# Working through a minibinder against an ArsR-family transcriptional regulator, one variant at a time

Target, an ArsR-family transcriptional regulator (possibly one domain of it): MKGTPIMNQKELEHDEIKILQETLLAEDEYTDLSMLFKMFADPTRLRIFTILSHQTVCVDDLAEILGMTQSAVSHQLASLRKMNLVRSSKVGKNAYYQLADSHVMQIFSQALDHVKE
Starting binder, a 93-residue minibinder: MSVKEALKRIFADHGLESSDQSNLFMGLIYLIQAYEEGELMPEDEEDRELAENALAVVDSMSPEEREVLFAYMVENSGISAEEAAALRKILKI

Co-folded model of the target and the binder:
């Protein structure tokens, strides 16, 4: 009975495989989730998220902070807004941008914490 | 004279301040997005207002000034070749 230092691993039973198969999402849900992560997979957008996680800002200020043209920032914000990752609020003539909701904030913050570990 | 310097002069000539310039770029980008979806105008009311205001500014520009704006956006906005093609149609150049 001595000298079995390695624990046996068991392959899943057919019933267990079937149960796990049923945990898979619908195909369109994976498409939506994949698109969300693709929007995060861009260093410029991540820099925008960093700023917006701390402060609501307008295009002019964001362009200055990031060292980008106003037109380049506008292009990024338009894409992010279309995907519901940022939202805008008008105060008079000026539009101010922030992360769209607490879920977007949580996704960014958790990913950042993981990378910093 | 660089495209960037030429556009700064055009903006000054048209009395466009920094927020007006940001609104112009945003409106044009919304028009590009609508065009890519097979539409003439954004569906969202606020986006449509920016798009309409952008078109009014473009209408006040000469064809030569529109070519400068186009060149600037191609060089500085990160727009794709497809977006640039849409922009040419929007600017009527």
């Amino acid at each position: 009975m001595k000298g079995t230092p390695i624990m046996n691993q068991k392959e899943l039973e057919h019933d267990e495989i079937k149960i796990l198969q049923e945990t898979l999402l619908a195909e369109d849900e994976y498409t939506d989730l994949s698109m969300l992560f693709k929007m995060f997979a861009d260093p410029t957008r991540l820099r925008i998220f960093t700023i917006l996680s701390h402060q609501t800002v307008c295009v002019d200020d964001l362009a200055e902070i990031l060292g980008m043209t106003q037109s380049a920032v506008s292009h990024q914000l338009a894409s992010l807004r279309k995907m519901n990752l940022v939202r805008s609020s008008k105060v008079g003539k000026n539009a101010y941008y922030q992360l769209a909701d607490s879920h977007v904030m949580q996704i960014f913050s958790q990913a950042l914490d993981h990378v910093k570990e | 004279m660089s495209v960037k310097e030429a556009l700064k002069r055009i903006f000054a000539d048209h009395g466009l301040e920094s927020s007006d310039q940001s609104n112009l770029f945003m409106g044009l980008i919304y028009l590009i997005q609508a065009y890519e979806e097979g539409e003439l105008m954004p569906e969202d009311e606020e986006d449509r207002e920016l798009a309409e205001n952008a078109l009014a500014v473009v209408d006040s520009m000469s064809p030569e000034e529109r070519e400068v704006l186009f060149a600037y956006m191609v060089e500085n906005s990160g727009i794709s070749a497809e977006e640039a093609a849409a922009l040419r149609k929007i600017l009527k150049i």

The site on the target had two characters. One part was small and mixed: Val59, Asp60, Thr69, Gln70, Ser71, Ser74, His75, Leu77 and Ala78, mostly on helices. The other was rich in positive charge: Arg81, Lys82, Lys90 and Lys93, with Ser88, Asn94, Ala95 and Tyr97 nearby. The starting binder laid its helix 2 across the first part and set several acidic residues against the second.

All the structures and binding outcomes below were computed; none was measured. Each variant was compared with the current lead, meaning the best design up to that point, and replaced it only if it was predicted to bind better.

## 1. p.Ile29Met

Ile29 sat on the binder's helix 2 and packed against target Ser74 and His75. This mutation swapped one hydrophobic side chain for a longer, more flexible one.

Computed for p.Ile29Met: tighter binding to the target, by a plain margin. Met29 became part of the current lead. It touched the same two target residues as before. The differences were next door, where binder Met26 now also packed on target Val59, Leu77 and Ala78, while binder Tyr30 lost its hydrogen bond to Arg81. The flexible side chain may have let its neighbors settle better, though the contacts of residue 29 itself don't show why.

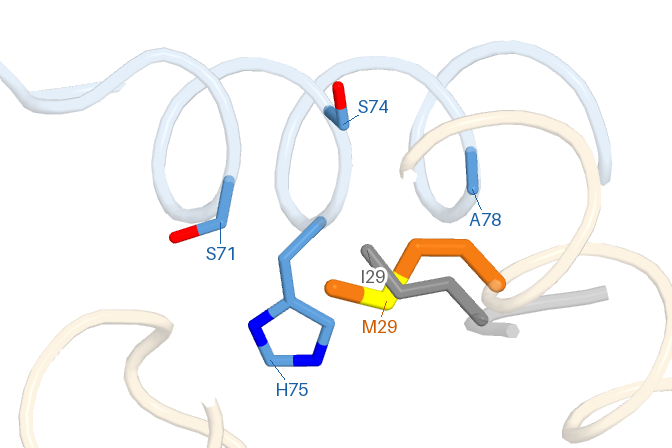
Close-up of p.Ile29Met, with the old side chain in gray, the new one in orange and target residues Ser71, Ser74, His75 and Ala78 in blue. Only one of the repeated predictions is pictured each time, with dashes for its possible hydrogen bonds; some don't hold up in repeat predictions, and the text doesn't count them.

## 2. p.Asp44Thr with p.Tyr72Ala

Asp44, in a binder loop, formed a salt bridge with target Arg81. Tyr72, on helix 4, made only slight contact with target Thr69 and Ser71. Both were changed together.

Once p.Asp44Thr and p.Tyr72Ala were in the sequence, affinity was predicted to be plainly lower, so the current lead stayed as it was. Neither new residue held a steady contact with the target. Binder Tyr30 regained its hydrogen bond to Arg81, but the one from the backbone of binder Gly78 to His75 disappeared. Losing a negative charge beside an arginine is a likely part of the cost; the pair can't be separated further.

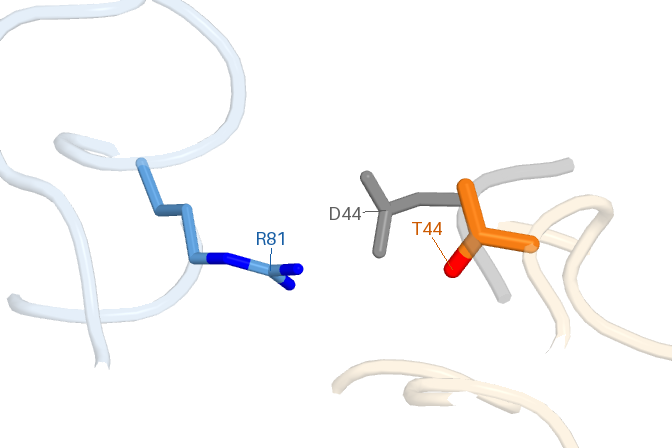
Close-up of p.Asp44Thr beside target Arg81.

## 3. p.Phe25Ile with p.Glu46Asp

Phe25, on helix 2, packed on target Gln70 and Ser71. Glu46, on helix 3, only grazed target Ser88. The first mutation removed an aromatic ring; the second shortened an acid.

Following p.Phe25Ile and p.Glu46Asp, the target was predicted to be bound far worse than by the current lead, which was kept. Ile25 still packed on Gln70 and Ser71, but Asp46 reached nothing steadily. Nearby, binder Ser18 lost its hydrogen bonds to Gln70 and binder Ser22 its packing on Val59. New hydrogen bonds from Tyr30 to target Tyr97 and between the backbones of binder Asn76 and target Ala72 evidently didn't compensate. The lost ring may matter, but this pair alone can't prove it.

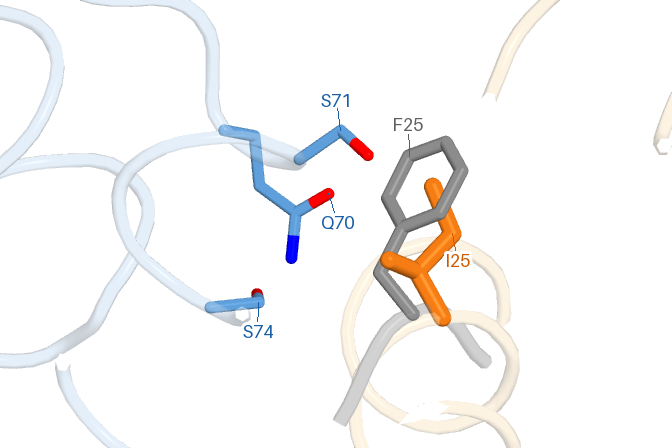
Close-up of p.Phe25Ile with target Gln70, Ser71 and Ser74.

## 4. p.Asp47Glu with p.Asn53Asp

Asp47, on helix 3, formed a salt bridge with target Arg81. Asn53, further along the same helix, had no steady contact. One mutation lengthened an acid; the other created one.

Here's my read on p.Asp47Glu with p.Asn53Asp: probably a gain in affinity, and a plain one. Both were carried into the current lead. Glu47 kept the salt bridge and also packed along Arg81. Binder Glu46 picked up its own salt bridge to Arg81 and a hydrogen bond to Ser88, and Tyr30 gained one to Tyr97. The longer acid probably suited the arginine better. Asp53 still touched nothing, so its share is unknown.

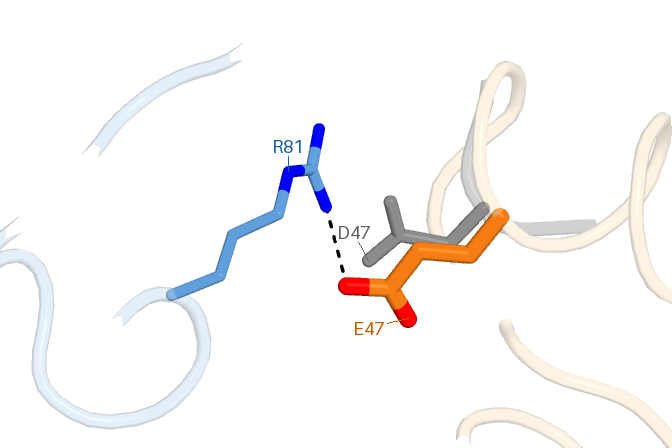
Close-up of p.Asp47Glu beside target Arg81.

## 5. p.Glu46Lys

In the current lead, binder Glu46 had a salt bridge to target Arg81 and a hydrogen bond to Ser88. This mutation reversed its charge.

Computed for p.Glu46Lys: plainly weaker binding to the target. The current lead was unchanged. Lys46 kept only a hydrogen bond to the backbone of Ser88. A positive side chain can't pair with Arg81, and placing one on this basic part of the target probably added repulsion.

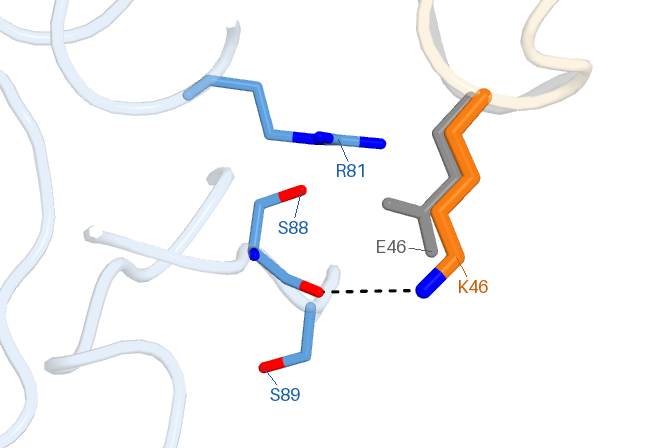
Close-up of p.Glu46Lys with target Arg81, Ser88 and Ser89.

## 6. p.Phe25Leu

Phe25 still packed on target Gln70 and Ser71. This time it was changed alone, to another hydrophobic residue without a ring.

With p.Phe25Leu in the sequence, affinity was predicted to be far lower, and Phe25 stayed in the current lead. Leu25 packed on the same two residues. Binder Tyr72 and Asn76 even gained packing on Ser71 and Thr69, while the hydrogen bond from the backbone of binder Ser18 to Gln70 was lost. With nothing else mutated, the result points to position 25 itself: general greasiness was probably no substitute for the larger aromatic side chain.

## 7. p.Met26Tyr

Met26, on helix 2, packed on target Val59, Ser74, Leu77, Ala78 and Tyr97. The mutation put a bulky, rigid ring in its place.

Following p.Met26Tyr, the target was predicted to be bound far worse than by the current lead, so Met26 was retained. Tyr26 gained a hydrogen bond to Tyr97 and kept most of the packing, but not that on Val59. Backbone hydrogen bonds from binder Ser18 to Gln70 and Ser19 to Asp60 also went, as did Tyr30's packing on Arg81. A rigid ring probably fitted less well here than a flexible thioether chain.

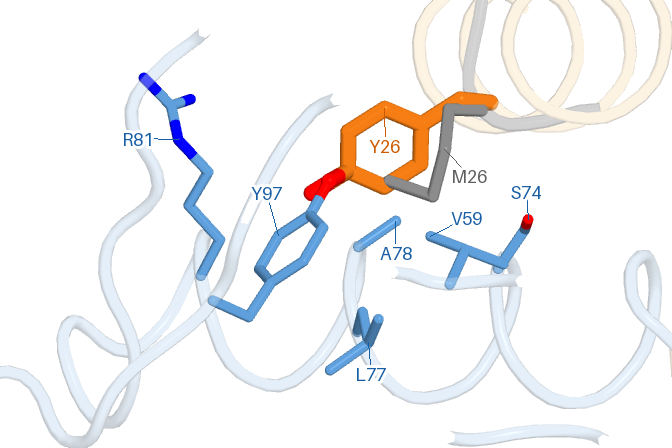
Close-up of p.Met26Tyr with target Val59, Ser74, Leu77, Ala78, Arg81 and Tyr97.

## 8. p.Tyr30Trp

Tyr30, on helix 2, packed on target Ala78 and Arg81 and hydrogen-bonded to Tyr97. Tryptophan offered a larger aromatic surface without the hydroxyl.

Here's my read on p.Tyr30Trp: probably a loss in affinity, of plain size. Tyr30 remained in the current lead. Trp30 packed on the same two residues but lost the hydrogen bond to Tyr97, and binder Met26 no longer packed on Ala78. The missing hydroxyl, the extra bulk, or both could be responsible.

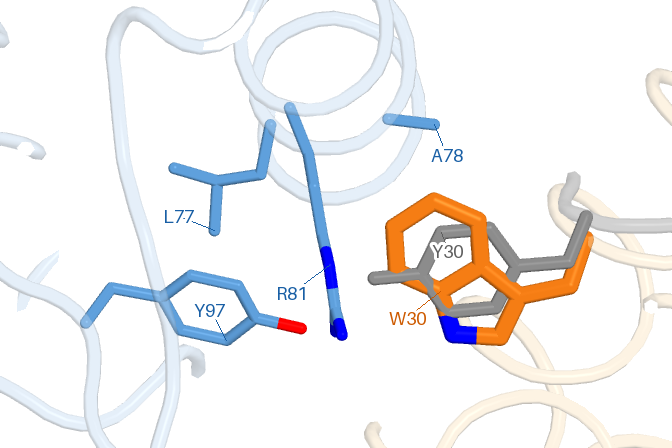
Close-up of p.Tyr30Trp with target Leu77, Ala78, Arg81 and Tyr97.

## 9. p.Ser22Leu

Ser22, on helix 2, packed on target Val59 and hydrogen-bonded to Asp60 and Gln70. The mutation exchanged a small polar residue for a larger hydrophobic one.

Computed for p.Ser22Leu: much weaker binding to the target. Ser22 was kept. Leu22 packed on Val59 and Gln70 but made no hydrogen bonds. Backbone hydrogen bonds from Ser18 to Gln70 and Ser19 to Asp60 vanished too, along with Met26's packing on Val59. Leucine can't satisfy a charged aspartate, which is the likeliest reason.

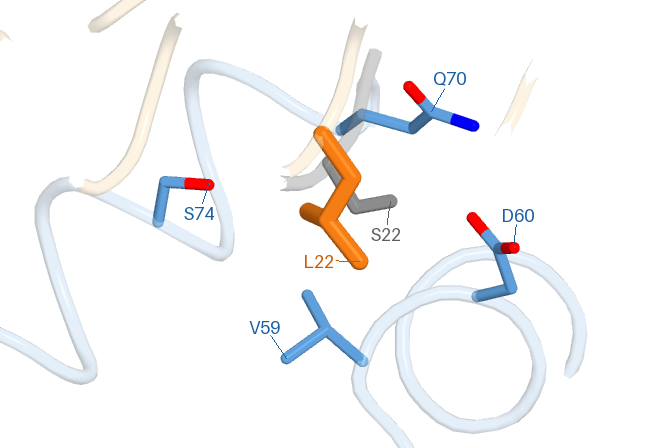
Close-up of p.Ser22Leu with target Val59, Asp60, Gln70 and Ser74.

## 10. p.Glu49Trp with p.Ile79Leu

Glu49, on helix 3, formed a salt bridge with target Lys90. Ile79, in a loop, packed on His75. The first mutation gave up a charge for a large aromatic; the second was a conservative hydrophobic swap.

Once p.Glu49Trp and p.Ile79Leu were in the sequence, affinity was predicted to be plainly higher, and both joined the current lead. Trp49 packed across Lys90, Lys93, Asn94 and Ala95, while Leu79 packed on His75 as isoleucine had. Binder Glu46 dropped its contacts with Arg81 and Ser88 and hydrogen-bonded to the backbone of Lys90 instead. The broad tryptophan surface is the more visible change, but the pair was never split.

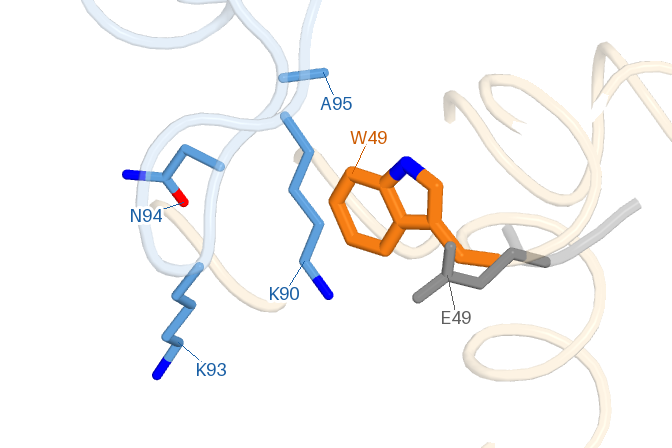
Close-up of p.Glu49Trp with target Lys90, Lys93, Asn94 and Ala95.

## 11. p.Phe25Leu with p.Glu46Gln

Phe25 packed on target Gln70 and Ser71, and Glu46 hydrogen-bonded to the backbone of Lys90. The leucine seen earlier was now combined with a neutral version of Glu46.

Following p.Phe25Leu and p.Glu46Gln, the target was predicted to be bound plainly worse than by the current lead, which stood. Leu25 and Gln46 reproduced the old direct contacts, but Met26 lost its packing on Val59, and binder Glu83 its packing on His75. Losing the ring at 25 again looks like a likely contributor; the effect of Gln46 can't be read out.

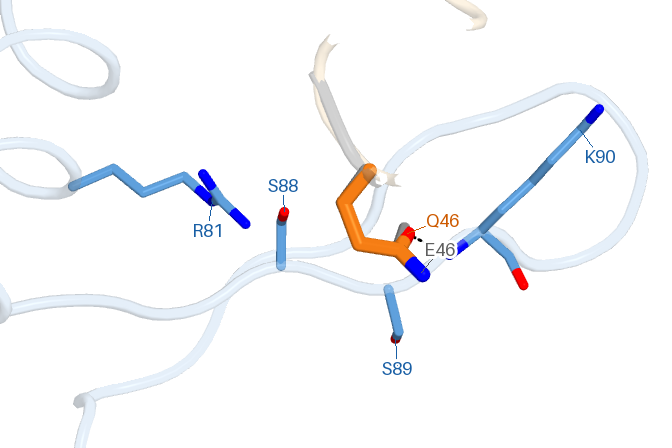
Close-up of p.Glu46Gln with target Arg81, Ser88, Ser89 and Lys90.

## 12. p.Asp44His with p.Asn76Arg

Asp44 held its salt bridge to target Arg81, and the backbone of binder Asn76, at the end of helix 4, hydrogen-bonded to Thr69. Both side chains were replaced.

Here's my read on p.Asp44His with p.Asn76Arg: probably a large loss in affinity. The current lead was not changed. The model didn't settle on a trustworthy placement for this variant, so there were no new contacts to interpret. Removing the acid opposite Arg81 probably hurt, but the larger, charged Arg76 may have done as much damage.

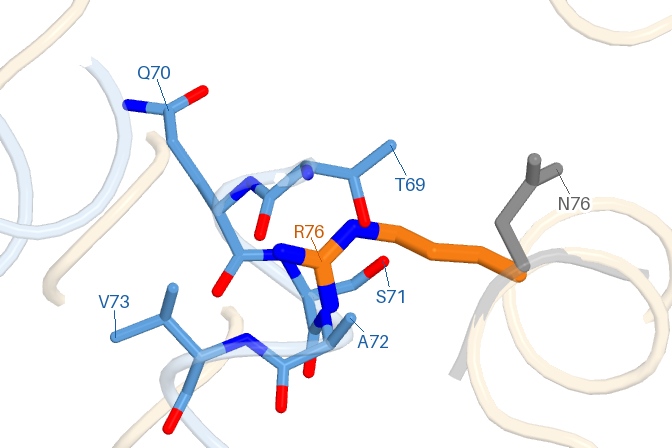
Close-up of p.Asn76Arg, laid onto the earlier design's pose, with target Thr69, Gln70, Ser71, Ala72 and Val73.

## 13. p.Glu37Asp with p.Leu79Met

Glu37, on helix 2, formed a salt bridge with target Lys82, and Leu79 packed on His75. Both mutations preserved the general character of the side chain.

Computed for p.Glu37Asp with p.Leu79Met: essentially unaltered binding to the target. With no predicted gain, the current lead kept Glu37 and Leu79. Asp37 retained the salt bridge, while Met79 made only light contact with His75. Keeping the charge at 37 probably mattered more than its exact length, although two small opposing effects could also have cancelled.

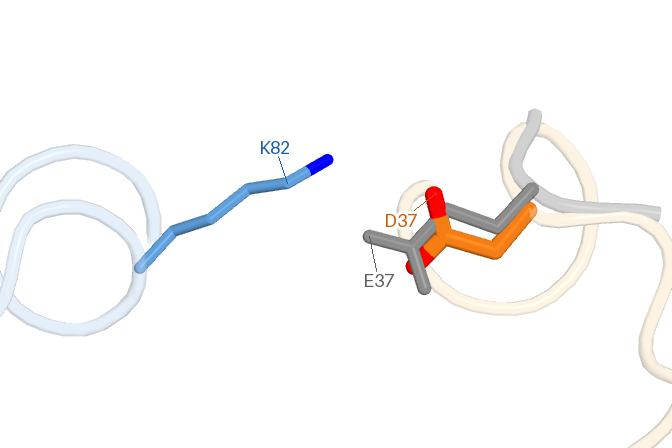
Close-up of p.Glu37Asp beside target Lys82.

## 14. p.Ser22Lys

Ser22 still packed on target Val59 and hydrogen-bonded to Asp60 and Gln70. Lysine brought a long, positive side chain towards that aspartate.

With p.Ser22Lys in the sequence, affinity was predicted to be plainly lower, and Ser22 stayed. Lys22 did form a salt bridge with Asp60, packed on it, and hydrogen-bonded to Asn94, with a backbone hydrogen bond to Gln70. In exchange, the packing on Val59 went, and Ser18 lost its hydrogen bond to Asp60 and its backbone one to Gln70. The larger side chain probably disturbed a close-fitting polar cluster.

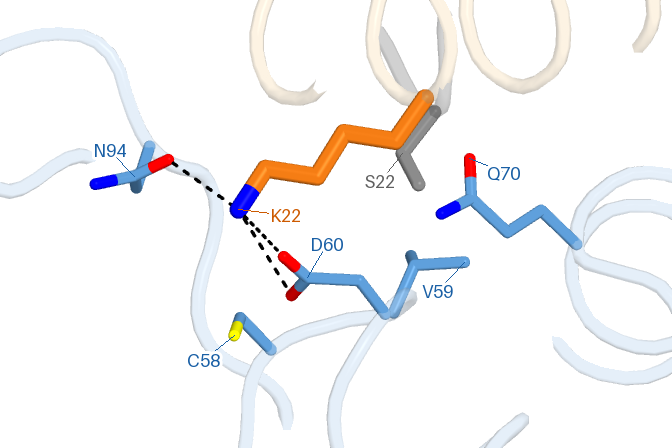
Close-up of p.Ser22Lys with target Cys58, Val59, Asp60, Gln70 and Asn94.

## 15. p.Phe25Arg with p.Leu50Tyr

Phe25 packed on target Gln70 and Ser71; Leu50, on helix 3, lightly brushed Ala95 and Tyr97. One mutation introduced a charge, the other a larger aromatic.

Following p.Phe25Arg and p.Leu50Tyr, the target was predicted to be bound far worse than by the current lead, which was retained. No reliable placement emerged, so the new contacts are unknown. Replacing an aromatic with a charged side chain at 25 is a plausible cause, but Tyr50 may have contributed.

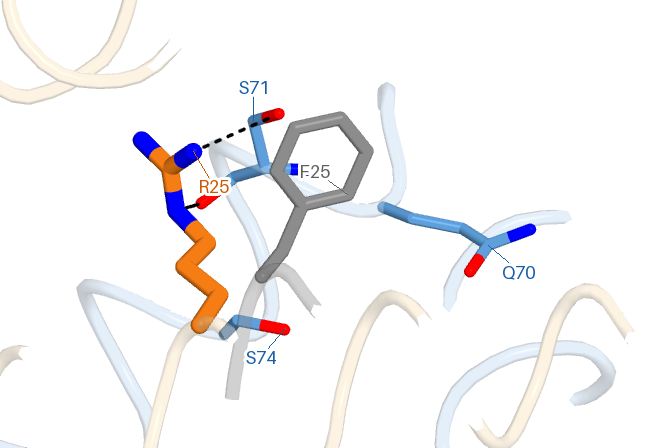
Close-up of p.Phe25Arg with target Gln70, Ser71 and Ser74.

## 16. p.Ser19Ile with p.Asn23Phe

On helix 2, the backbone of Ser19 hydrogen-bonded to target Asp60, and the side chain of Asn23 to the backbone of Lys93. Both polar residues became hydrophobic.

Here's my read on p.Ser19Ile with p.Asn23Phe: probably a large loss in affinity. Ser19 and Asn23 remained in the current lead. Ile19 packed on Asn94, and Phe23 on Lys93, Asn94 and Ala95, but both original hydrogen bonds were gone. Trp49 lost its packing on Asn94 and Ala95, and Glu46 swung back to Arg81 and Ser88. The new bulk probably competed with Trp49 for the same surface.

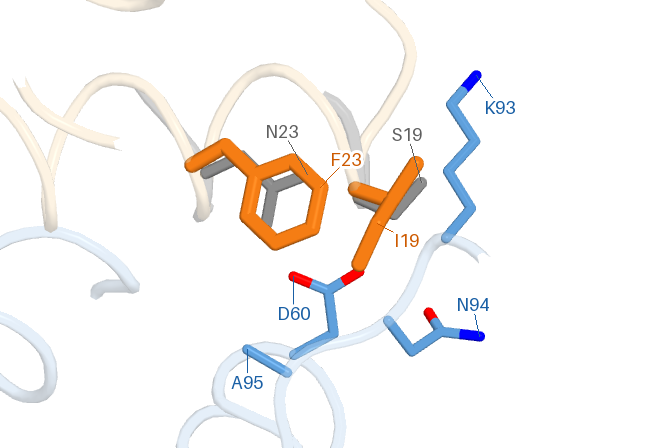
Close-up of p.Ser19Ile and p.Asn23Phe with target Asp60, Lys93, Asn94 and Ala95.

## 17. p.Glu46Leu with p.Glu47Asp

Glu46 hydrogen-bonded to the backbone of target Lys90, while Glu47 packed on and salt-bridged Arg81. The pair removed one acid and shortened the other.

Computed for p.Glu46Leu with p.Glu47Asp: plainly weaker binding to the target. The current lead held. Leu46 packed on Ser88, Ser89 and Lys90, and Asp47 kept its salt bridge but not its packing. Trp49 lost contact with Asn94 and Ala95. Hydrophobic contact probably didn't repay the lost acid on this basic surface, though the shorter Asp47 may share the blame.

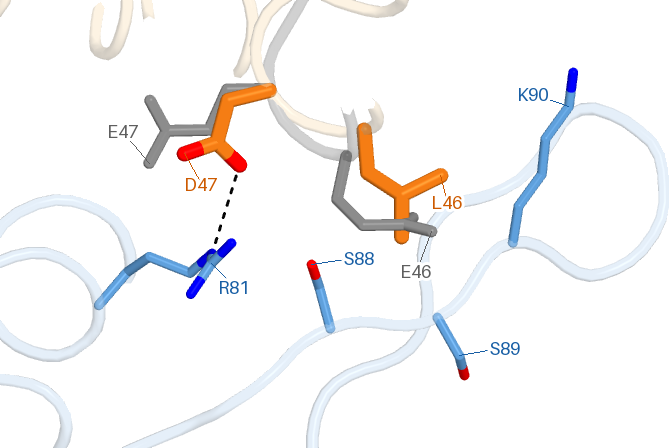
Close-up of p.Glu46Leu and p.Glu47Asp with target Arg81, Ser88, Ser89 and Lys90.

## 18. p.Phe25Tyr with p.Glu47Lys

Phe25 packed on target Gln70 and Ser71, and Glu47 on Arg81 with a salt bridge. The first mutation kept the ring but added a hydroxyl; the second reversed a charge.

Once p.Phe25Tyr and p.Glu47Lys were in the sequence, affinity was predicted to be plainly lower, so neither was adopted. Tyr25 packed just as Phe25 had. Lys47 still lay against Arg81, now with like charges close together. That repulsion is the likelier culprit, but Tyr25 wasn't tested alone.

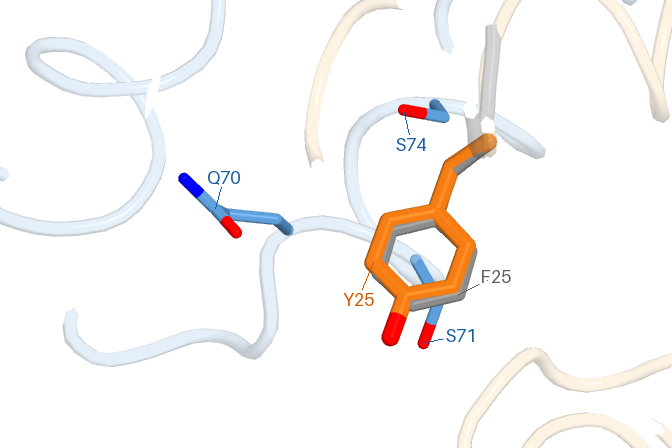
Close-up of p.Phe25Tyr with target Gln70, Ser71 and Ser74.

## 19. p.Glu46Leu with p.Trp49Glu

Glu46 hydrogen-bonded to the backbone of target Lys90, and Trp49 packed on Lys90, Lys93, Asn94 and Ala95. Here leucine at 46 was combined with a return to the original Glu49.

Following p.Glu46Leu and p.Trp49Glu, the target was predicted to be bound plainly worse than by the current lead, which again survived. Leu46 packed on Ser88, Ser89 and Lys90. Glu49 recovered a salt bridge with Lys90 but gave up the wider packing, and Tyr30 and Glu47 stopped packing on Arg81. Losing the broad aromatic surface probably contributed, alongside the lost acid at 46.

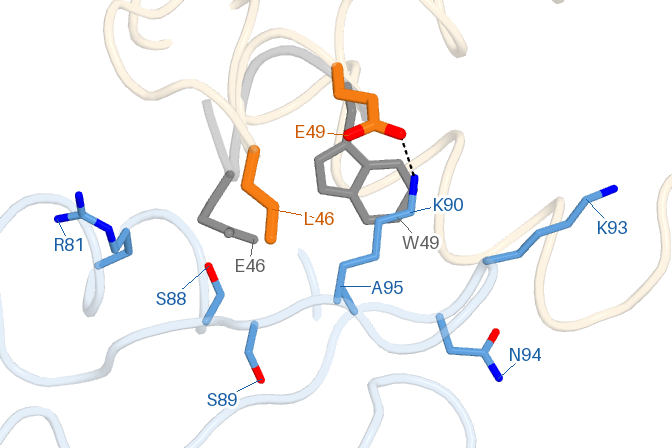
Close-up of p.Glu46Leu and p.Trp49Glu with target Arg81, Ser88, Ser89, Lys90, Lys93, Asn94 and Ala95.

## The final design

The best design overall was the lead established by p.Glu49Trp with p.Ile79Leu. It differed from the start by those two mutations plus p.Ile29Met, p.Asp47Glu and p.Asn53Asp, and its predicted binding was far better than the starting binder's.

Final binder: MSVKEALKRIFADHGLESSDQSNLFMGLMYLIQAYEEGELMPEDEEERWLAEDALAVVDSMSPEEREVLFAYMVENSGLSAEEAAALRKILKI

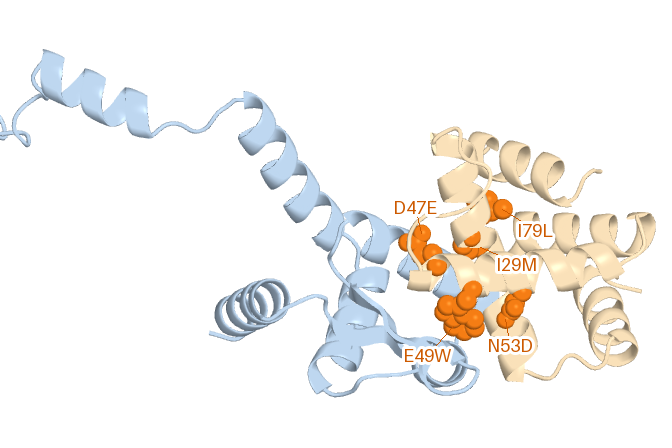
The whole final complex, with the target in pale blue, the binder in pale orange and the side chains that differ from the start as orange spheres.

## What this target wants from a binder

The predictions favored a helix 2 that fits closely. Position 25, against target Gln70 and Ser71, wanted phenylalanine: leucine alone was costly, and isoleucine, arginine and tyrosine all appeared in losing pairs. Position 26 wanted flexible methionine rather than tyrosine, and methionine also helped at 29. Position 30 favored tyrosine over tryptophan. Position 22, beside Asp60 and Gln70, needed to stay small and polar; neither leucine nor lysine worked, even though lysine gained a salt bridge. Ser19 and Asn23 are best left polar, with the caveat that they were only changed together.

Against the basic part of the target, the predictions favored acids. Glu47 suited Arg81, and Asp44 looked worth keeping, though both rest on paired mutations. At 46, lysine alone was worse than glutamate, and no pair containing aspartate, glutamine or leucine there improved matters. At 37, an acid of either length appeared tolerable opposite Lys82.

Charge wasn't the whole story. Trp49, lying across Lys90, Lys93, Asn94 and Ala95, came with a predicted gain, so one broad aromatic seems welcome there. Position 79 seemed content with a medium-sized hydrophobic near His75.

The things to avoid, then, are positive charge facing Arg81, bulk in the small polar cluster around Asp60, and trading away the ring at 25. A new contact is no guarantee either: several losing variants gained packing or hydrogen bonds while disturbing those around them.